# Lecture Notes: Editing a Nanobody Against GreA

The target is transcription elongation factor GreA from *Candidatus Phytoplasma phoenicium*.

Target sequence: MQNILKNVKIIFTSSENKKIYIGKTVYLKFLNTSEPNQLVYLVGALEADPFENKISIESPLGQSLKGCEAGDQVLVKTEKGKNFKVEILKVE

Starting nanobody, the first baseline, numbered sequentially from its first residue: QVQLVESGGGSVQAGGSLRLSCAASGTTSSIKEYGWFRQAPGKEREGVAALVTSDGKTYYADSVKGRFTVSLDNAKNTVYLQMNSLKPEDTALYYCAASEIPLLLINAGSLFGYWGQGTQVTVSA

In silico complex, binder last:
């Protein structure tokens, strides 16, 4: 009987902790809309909840943010050519 | 292109019920999420409910959980909002919206690409 659970822990240096990945909290500014700044949480697909600002890392928004860091401007692509742009103000 | 037409609004006393409908037409196969929004006079527009079309999952604002239910009739391309136990605070212009992106931030509603013209719900004490 195998009792070992596989755990994938990503240990980051301080510079790599600036990057967005699952588990991060991200403060966003919307650049081409009038929407207020928002604090969002990057989660897995099962935890997603748009009313709690929990976005799936697998969603179009989550994928566009993945690997980015504070100061980046990110174009979030949609189907059929609808796009919006965000600036990442802070990653925690 | 997608068109959205809401219906079912009206006046009701507190504790009552209403069912809103949103008929979608056009290239509805591209829609990945429907949302219901509302705006009371002098307030910011807010998200009420959302439905993801691929798996039918639904999400609600805390203020309406347990009272409102969103559903989709795929055959008719019609989204419903069943509103029970209505309160005066639910008085607002209600909008149906649709997006080609699933699980949008509901609190950034302007990112939804398609909007109806709205239907008024008035709840008297």

Every structure and every effect on binding described here was computed, not measured in an experiment.

## Ser30Val + Asn107Tyr

This variant was predicted to bind worse than the baseline, which stayed in place. Ser30, in CDR1, had only grazed the target's Glu79; Val30 settled against Lys80. In CDR3, Asn107 had made a backbone hydrogen bond to the target's Gln38 and a side-chain hydrogen bond to Asn53. Tyr107 kept contact with both residues but lost both bonds, and the binder's Leu105 let go of Val40, Asn53 and Leu61. A likely reason is that the bulky aromatic ring fitted poorly in this polar spot.

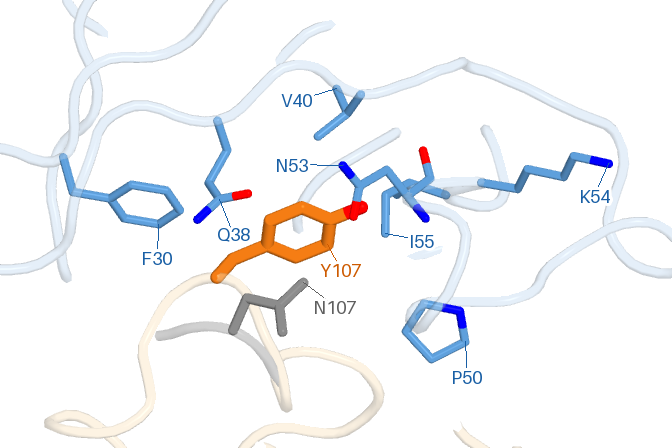
Asn107Tyr, with the old side chain in gray, the new one in orange and target residues including Gln38, Val40 and Asn53 in blue; the old binder is laid onto the new pose. Each close-up shows one of several predicted models, with close polar atoms joined by dashes; the text goes by what most predictions agree on, which may be fewer bonds.

## Ile101Phe + Ser110Lys

The calculation put this variant level with the baseline, so neither swap was kept. Both sit in CDR3. Ile101 had rested on the target's Pro60 and Thr78; Phe101 kept Thr78 and exchanged Pro60 for Phe84. Ser110 had bonded to Glu35 through both backbone and side chain. Lys110 kept the backbone bond and reached Ser34 with its side chain. Both new side chains probably found acceptable partners, one greasy and one polar.

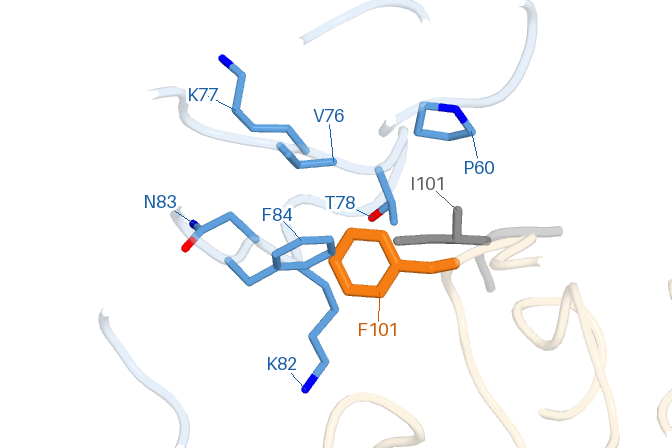
Ile101Phe beside the target's Pro60, Thr78 and Phe84.

## Leu105Ile + Ile106Trp

Predicted binding was far weaker, and the baseline held. In the baseline, CDR3 residue Leu105 was buried among the target's Val40, Asn53, Ile55 and Leu61, while its neighbor Ile106 lay on Pro50 and Phe51. The model gave no trustworthy placement for the variant, so its new contacts cannot be read. One plausible reading is that a snug, greasy site tolerated changes of shape and size badly, but the pair does not show which swap did the harm.

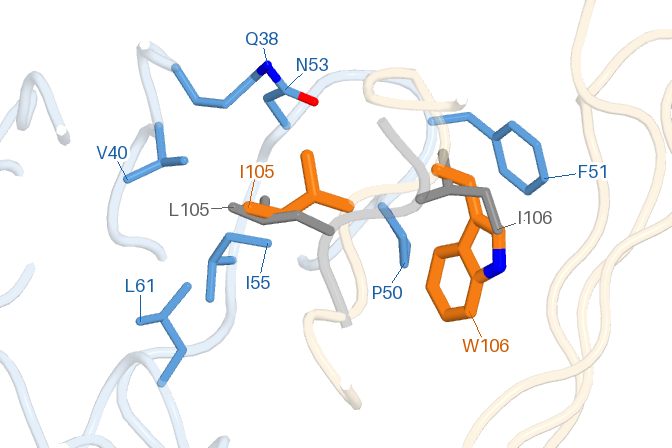
Leu105Ile and Ile106Trp, with the target's Val40, Pro50, Phe51, Ile55 and Leu61 among the residues drawn.

## Thr53Val + Ile101Asn

This variant was disfavored by the calculation and set aside. Thr53, in CDR2, had no steady contact with the target, and neither did Val53. At CDR3 position 101, Asn kept Thr78 but lost Pro60. The whole pose also shifted: Leu103 gained Phe84, while Tyr59 lost Asp49 and Leu105 lost Val40 and Asn53. A polar Asn probably suited the nonpolar surface of Pro60 less well than Ile had.

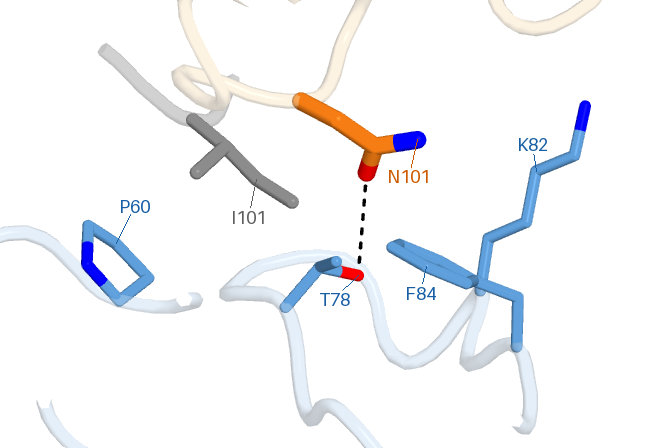
Ile101Asn near the target's Pro60, Thr78, Lys82 and Phe84.

## Leu105Lys + Tyr114His

The prediction was far worse binding, leaving the baseline unchanged. Leu105 had filled the mostly greasy site formed by the target's Val40, Asn53, Ile55 and Leu61, whereas Tyr114, also in CDR3, had touched nothing steadily. No reliable pose came back for the variant. Placing a charged Lys where Leu had been surrounded by nonpolar side chains is the likelier problem, though Tyr114His was never tested alone.

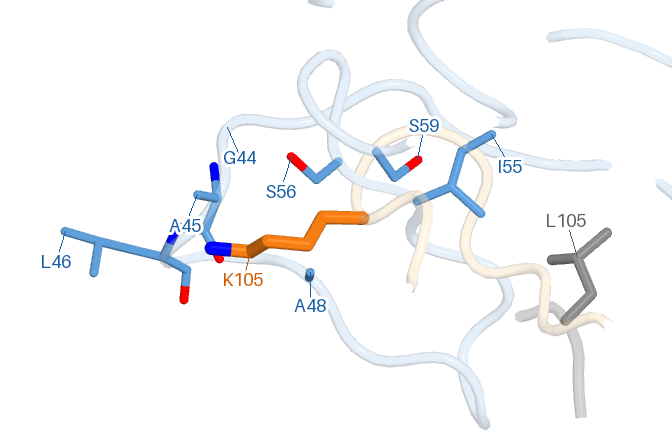
Leu105Lys, with the variant laid onto the earlier design's pose and target residues including Ala45, Ala48, Ile55 and Ser59 drawn.

## Leu103Val + Leu111Val

The calculation strongly disfavored this variant, and both Leu residues stayed. In CDR3, Leu103 had leaned on the target's Pro50, and Leu111 on Phe30 and Phe84. Each swap kept a greasy side chain but shortened it. The smaller Val may have filled these contacts less completely; with no dependable pose, that remains a guess, and the two effects cannot be separated.

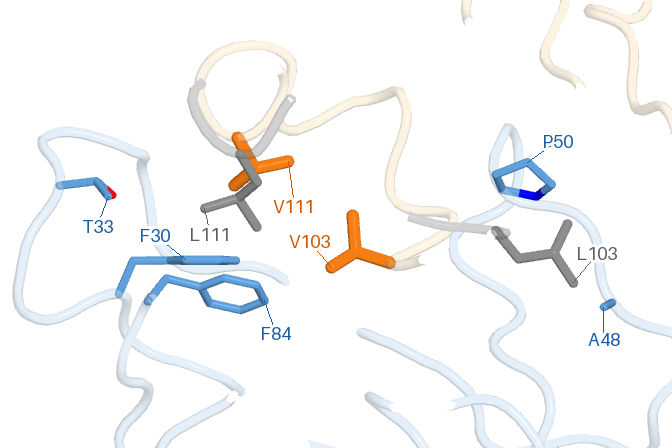
Leu103Val and Leu111Val, with the target's Phe30, Pro50 and Phe84 among the residues drawn.

## Ile101Leu + Ile106Leu

Predicted binding fell by a large margin, so the baseline was retained. Ile101 had contacted the target's Pro60 and Thr78, and Ile106 its Pro50 and Phe51. Leu is as greasy as Ile and equal in size but branches differently, so side-chain shape may have mattered here. The model could not place the variant reliably, and nothing in the result assigns the loss to one position.

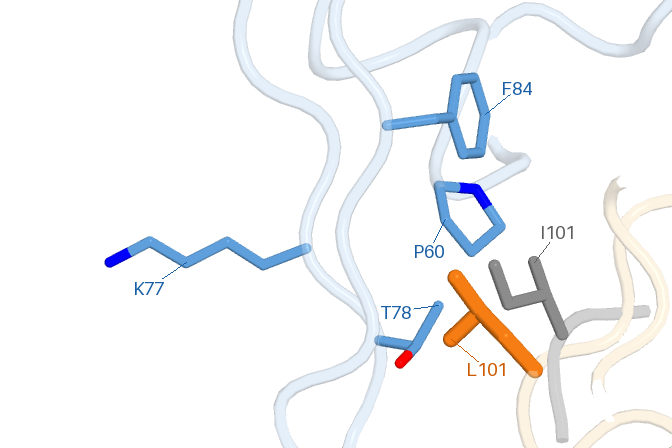
Ile101Leu near the target's Pro60, Lys77, Thr78 and Phe84.

## Pro102Glu + Leu104Met

This variant was predicted to bind better, and both swaps were carried forward into a new baseline. In CDR3, Glu102 stayed against the target's Pro60, just as Pro102 had. Leu104 had only brushed Pro50, while Met104 lay against both Ala48 and Pro50. Nearby, Leu103 gained Phe84, Leu105 gained Phe30, and Ile106 formed a backbone-to-backbone hydrogen bond with Pro50. Met's long, flexible, nonpolar side chain plausibly helped, but the two swaps were never separated.

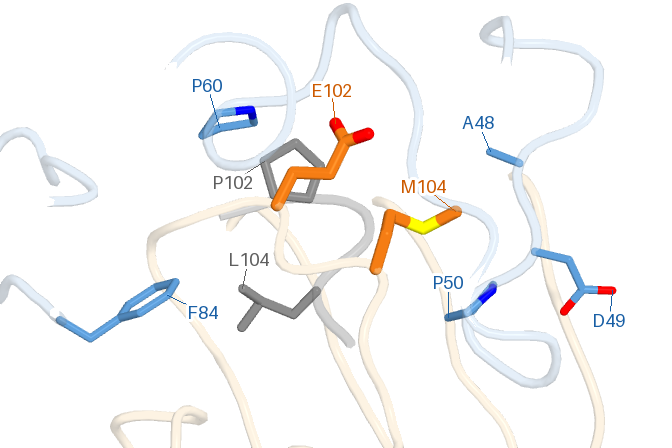
Pro102Glu and Leu104Met beside the target's Ala48, Pro50, Pro60 and Phe84.

## Met104Phe + Ile106Trp

Against the new baseline, this variant was predicted to bind far worse, and it was dropped. Phe104 held the target's Ala48 and Pro50 and added Ile55. Trp106 kept Pro50, including the backbone bond, and Phe51. Elsewhere Ile101 traded Pro60 for Phe84, Leu105 lost Asn53, and Ala108 lost Phe30. These modest losses do not explain so large a drop; crowding by two bulky aromatic rings is one possibility.

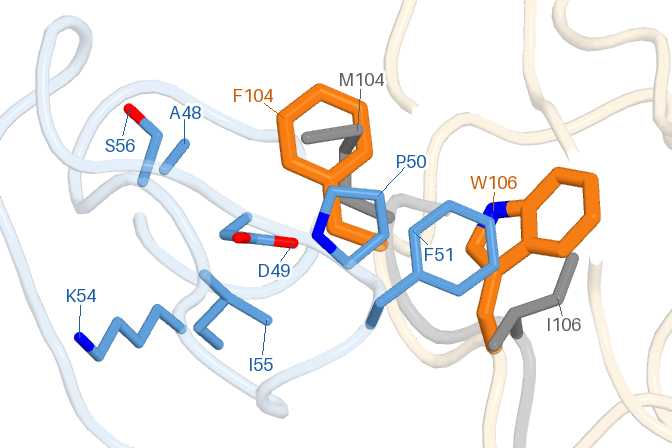
Met104Phe and Ile106Trp, with the target's Ala48, Pro50, Phe51 and Ile55 among the residues drawn.

## Ser110Phe + Gly113Leu

The calculation heavily disfavored this variant, so Ser110 and Gly113 remained. Ser110 had bonded to the target's Glu35 through backbone and side chain alike. Phe110 lost both bonds and lay against Phe30, Thr33 and Glu35 instead. Gly113, previously without steady contact, became a Leu resting on Lys82. Leu103 lost Phe84, and Gly109 lost its own backbone bond to Glu35. Phe's side chain cannot hydrogen-bond to an acidic residue as Ser's can, which probably contributed.

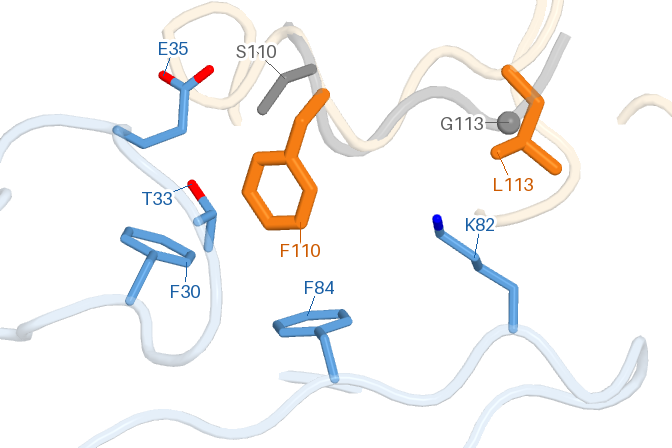
Ser110Phe and Gly113Leu near the target's Phe30, Thr33, Glu35, Lys82 and Phe84.

## Asn107Lys + Gly109Ile

Predicted binding was essentially unchanged, and the baseline was kept. Lys107 gave up both of Asn107's bonds, to the target's Gln38 and Asn53, for light touches on Glu35, Gln38, Phe51 and Asn53. Ile109 preserved the backbone bond to Glu35 that Gly109 had made. Ile101 gained Phe84 while Ala108 lost Phe30. The contacts alone do not show why losing two bonds cost so little.

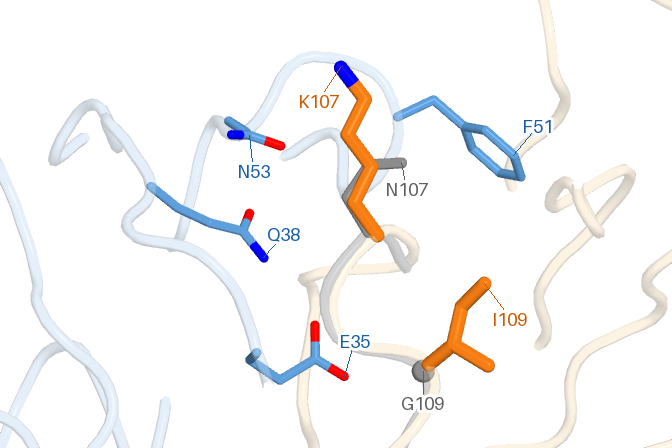
Asn107Lys and Gly109Ile beside the target's Glu35, Gln38, Phe51 and Asn53.

## Asn107His + Gly113Asp

This variant was favored by the calculation and became the new baseline, with both swaps carried forward. His107 kept the backbone bond to the target's Gln38. Its side chain gave up Asn53, bonded to the backbone of Phe51 and lay against that residue. Asp113 only grazed Lys82. Leu105 gained Phe84 but lost Asn53, and Ile106 lost its backbone bond with Pro50. His is both polar and aromatic, which plausibly suited Phe51, though Asp113 may have contributed too.

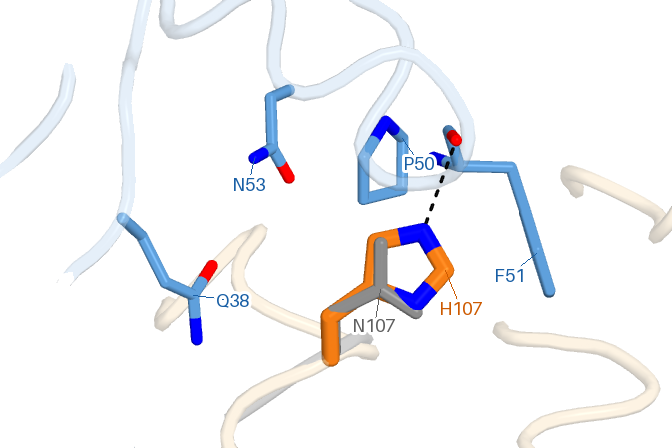
Asn107His near the target's Gln38, Pro50, Phe51 and Asn53.

## Tyr59His + Met104Arg

Predicted binding was far weaker, and the baseline stood. Tyr59, in CDR2, had covered the target's Asp49, Pro50 and Phe51, while Met104 had lain on Ala48 and Pro50. With no credible pose for the variant, the loss can only be judged from those earlier contacts. Arg's charge probably matched the nonpolar Ala48 and Pro50 poorly, and the smaller His may have covered less surface than Tyr.

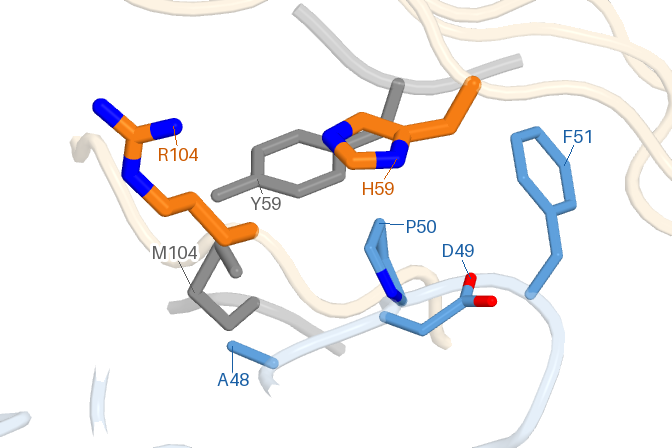
Tyr59His and Met104Arg beside the target's Ala48, Asp49, Pro50 and Phe51.

## Gly109Lys + Leu111Met

This variant was predicted to bind worse and was not adopted. Lys109 kept the backbone bond to the target's Glu35, and Met111 kept both Phe30 and Phe84. The changes appeared elsewhere: Ile101 lost Pro60, and Leu105 exchanged Phe30 and Leu61 for Val40 and Asn53, while Ile106 regained its backbone bond with Pro50. This mixture of gains and losses does not settle the cause.

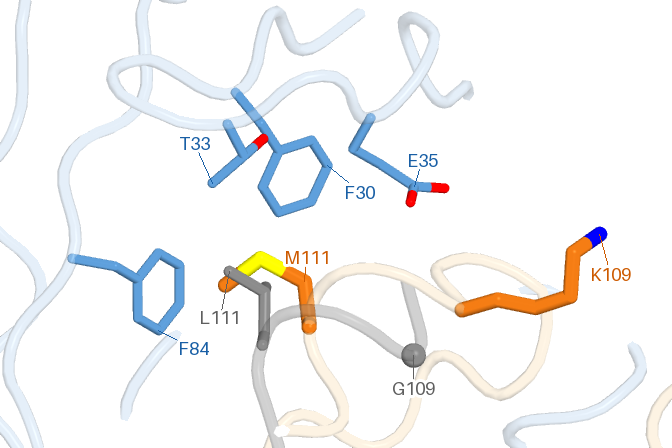
Gly109Lys and Leu111Met near the target's Phe30, Thr33, Glu35 and Phe84.

## Ala50Ser + Met104Asn

The calculation disfavored this variant, and the baseline was unchanged. In CDR2, Ser50 touched the target's Pro50 and Phe51 only lightly, much as Ala50 had touched Phe51. Asn104 lost Met104's firm contacts with Ala48 and Pro50, leaving faint ones with Pro50, Ile55 and Ser59. Leu105 also lost Ile55 and Phe84, although Glu100 gained Lys80. A short, polar Asn was probably a poor substitute for Met on this nonpolar patch.

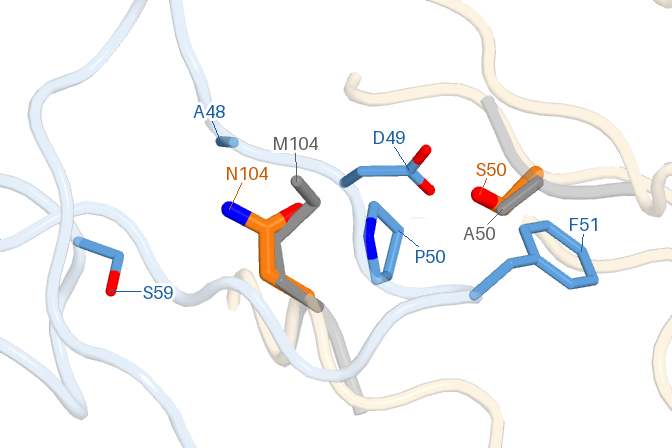
Ala50Ser and Met104Asn, with the target's Ala48, Pro50, Phe51 and Ser59 among the residues drawn.

## Lys57Arg + Glu100Asp

Predicted binding was about equal to the baseline's, so neither swap was carried forward. Arg57, in CDR2, brushed the target's Ala45 as Lys57 had. In CDR3, Glu100 had lain against Lys82; Asp100 moved to Lys80 and formed a salt bridge. Thr27 and Ser30 also gained hydrogen bonds to Lys80. Both swaps preserved charge, which may be why little changed, yet the added polar contacts brought no predicted gain.

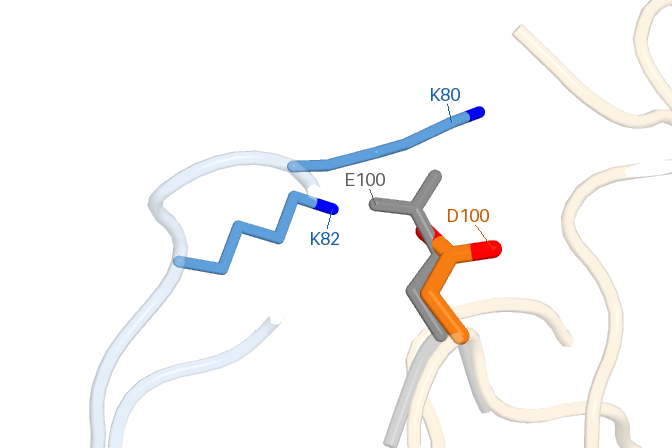
Glu100Asp beside the target's Lys80 and Lys82.

## The Best Design

The overall best was the starting nanobody with Pro102Glu, Leu104Met, Asn107His and Gly113Asp. It was predicted to bind far better than the start, though confidence in its modelled interface was only moderate.

Best design: QVQLVESGGGSVQAGGSLRLSCAASGTTSSIKEYGWFRQAPGKEREGVAALVTSDGKTYYADSVKGRFTVSLDNAKNTVYLQMNSLKPEDTALYYCAASEIELMLIHAGSLFDYWGQGTQVTVSA

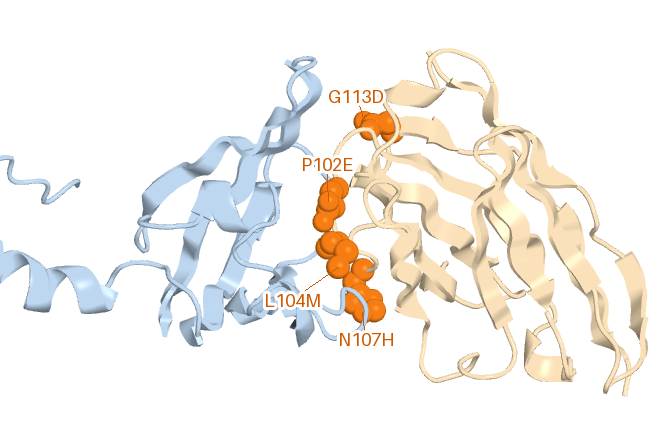
The whole complex, with the target in pale blue, the binder in pale orange and the side chains that differ from the start shown as orange spheres.

## What This Target Wants from a Binder

The predictions favored a greasy CDR3 core. Leu105 served the pocket around the target's Ile55 and Leu61, Ile106 covered Pro50 and Phe51, and Leu103 and Leu111 met a surface that included Phe84. Variants altering these positions all fared worse, but always in pairs, so the cost of any single swap is unknown. Charge at 105 and bulky Trp at 106 look especially risky.

Position 104 appeared to want a flexible, nonpolar side chain: Met was in the favored pair, while Phe, Arg and Asn all appeared in weaker ones. At 101, Phe was tolerated, whereas Asn and Leu came with losses. In CDR2, Tyr59 is worth keeping for its cover over Asp49, Pro50 and Phe51.

Polar needs were more local. Position 107 favored His, accepted Lys and did less well with Tyr, each alongside another swap. Near Glu35, position 110 accepted Ser or Lys, but Phe came with a large loss. An acidic residue at 100 suited the target's lysines, as either Glu or Asp. At 113, Asp came with a gain and Leu with a large loss, again without isolating either. The predictions thus favor keeping the greasy core intact and making polar changes around it, ideally one at a time.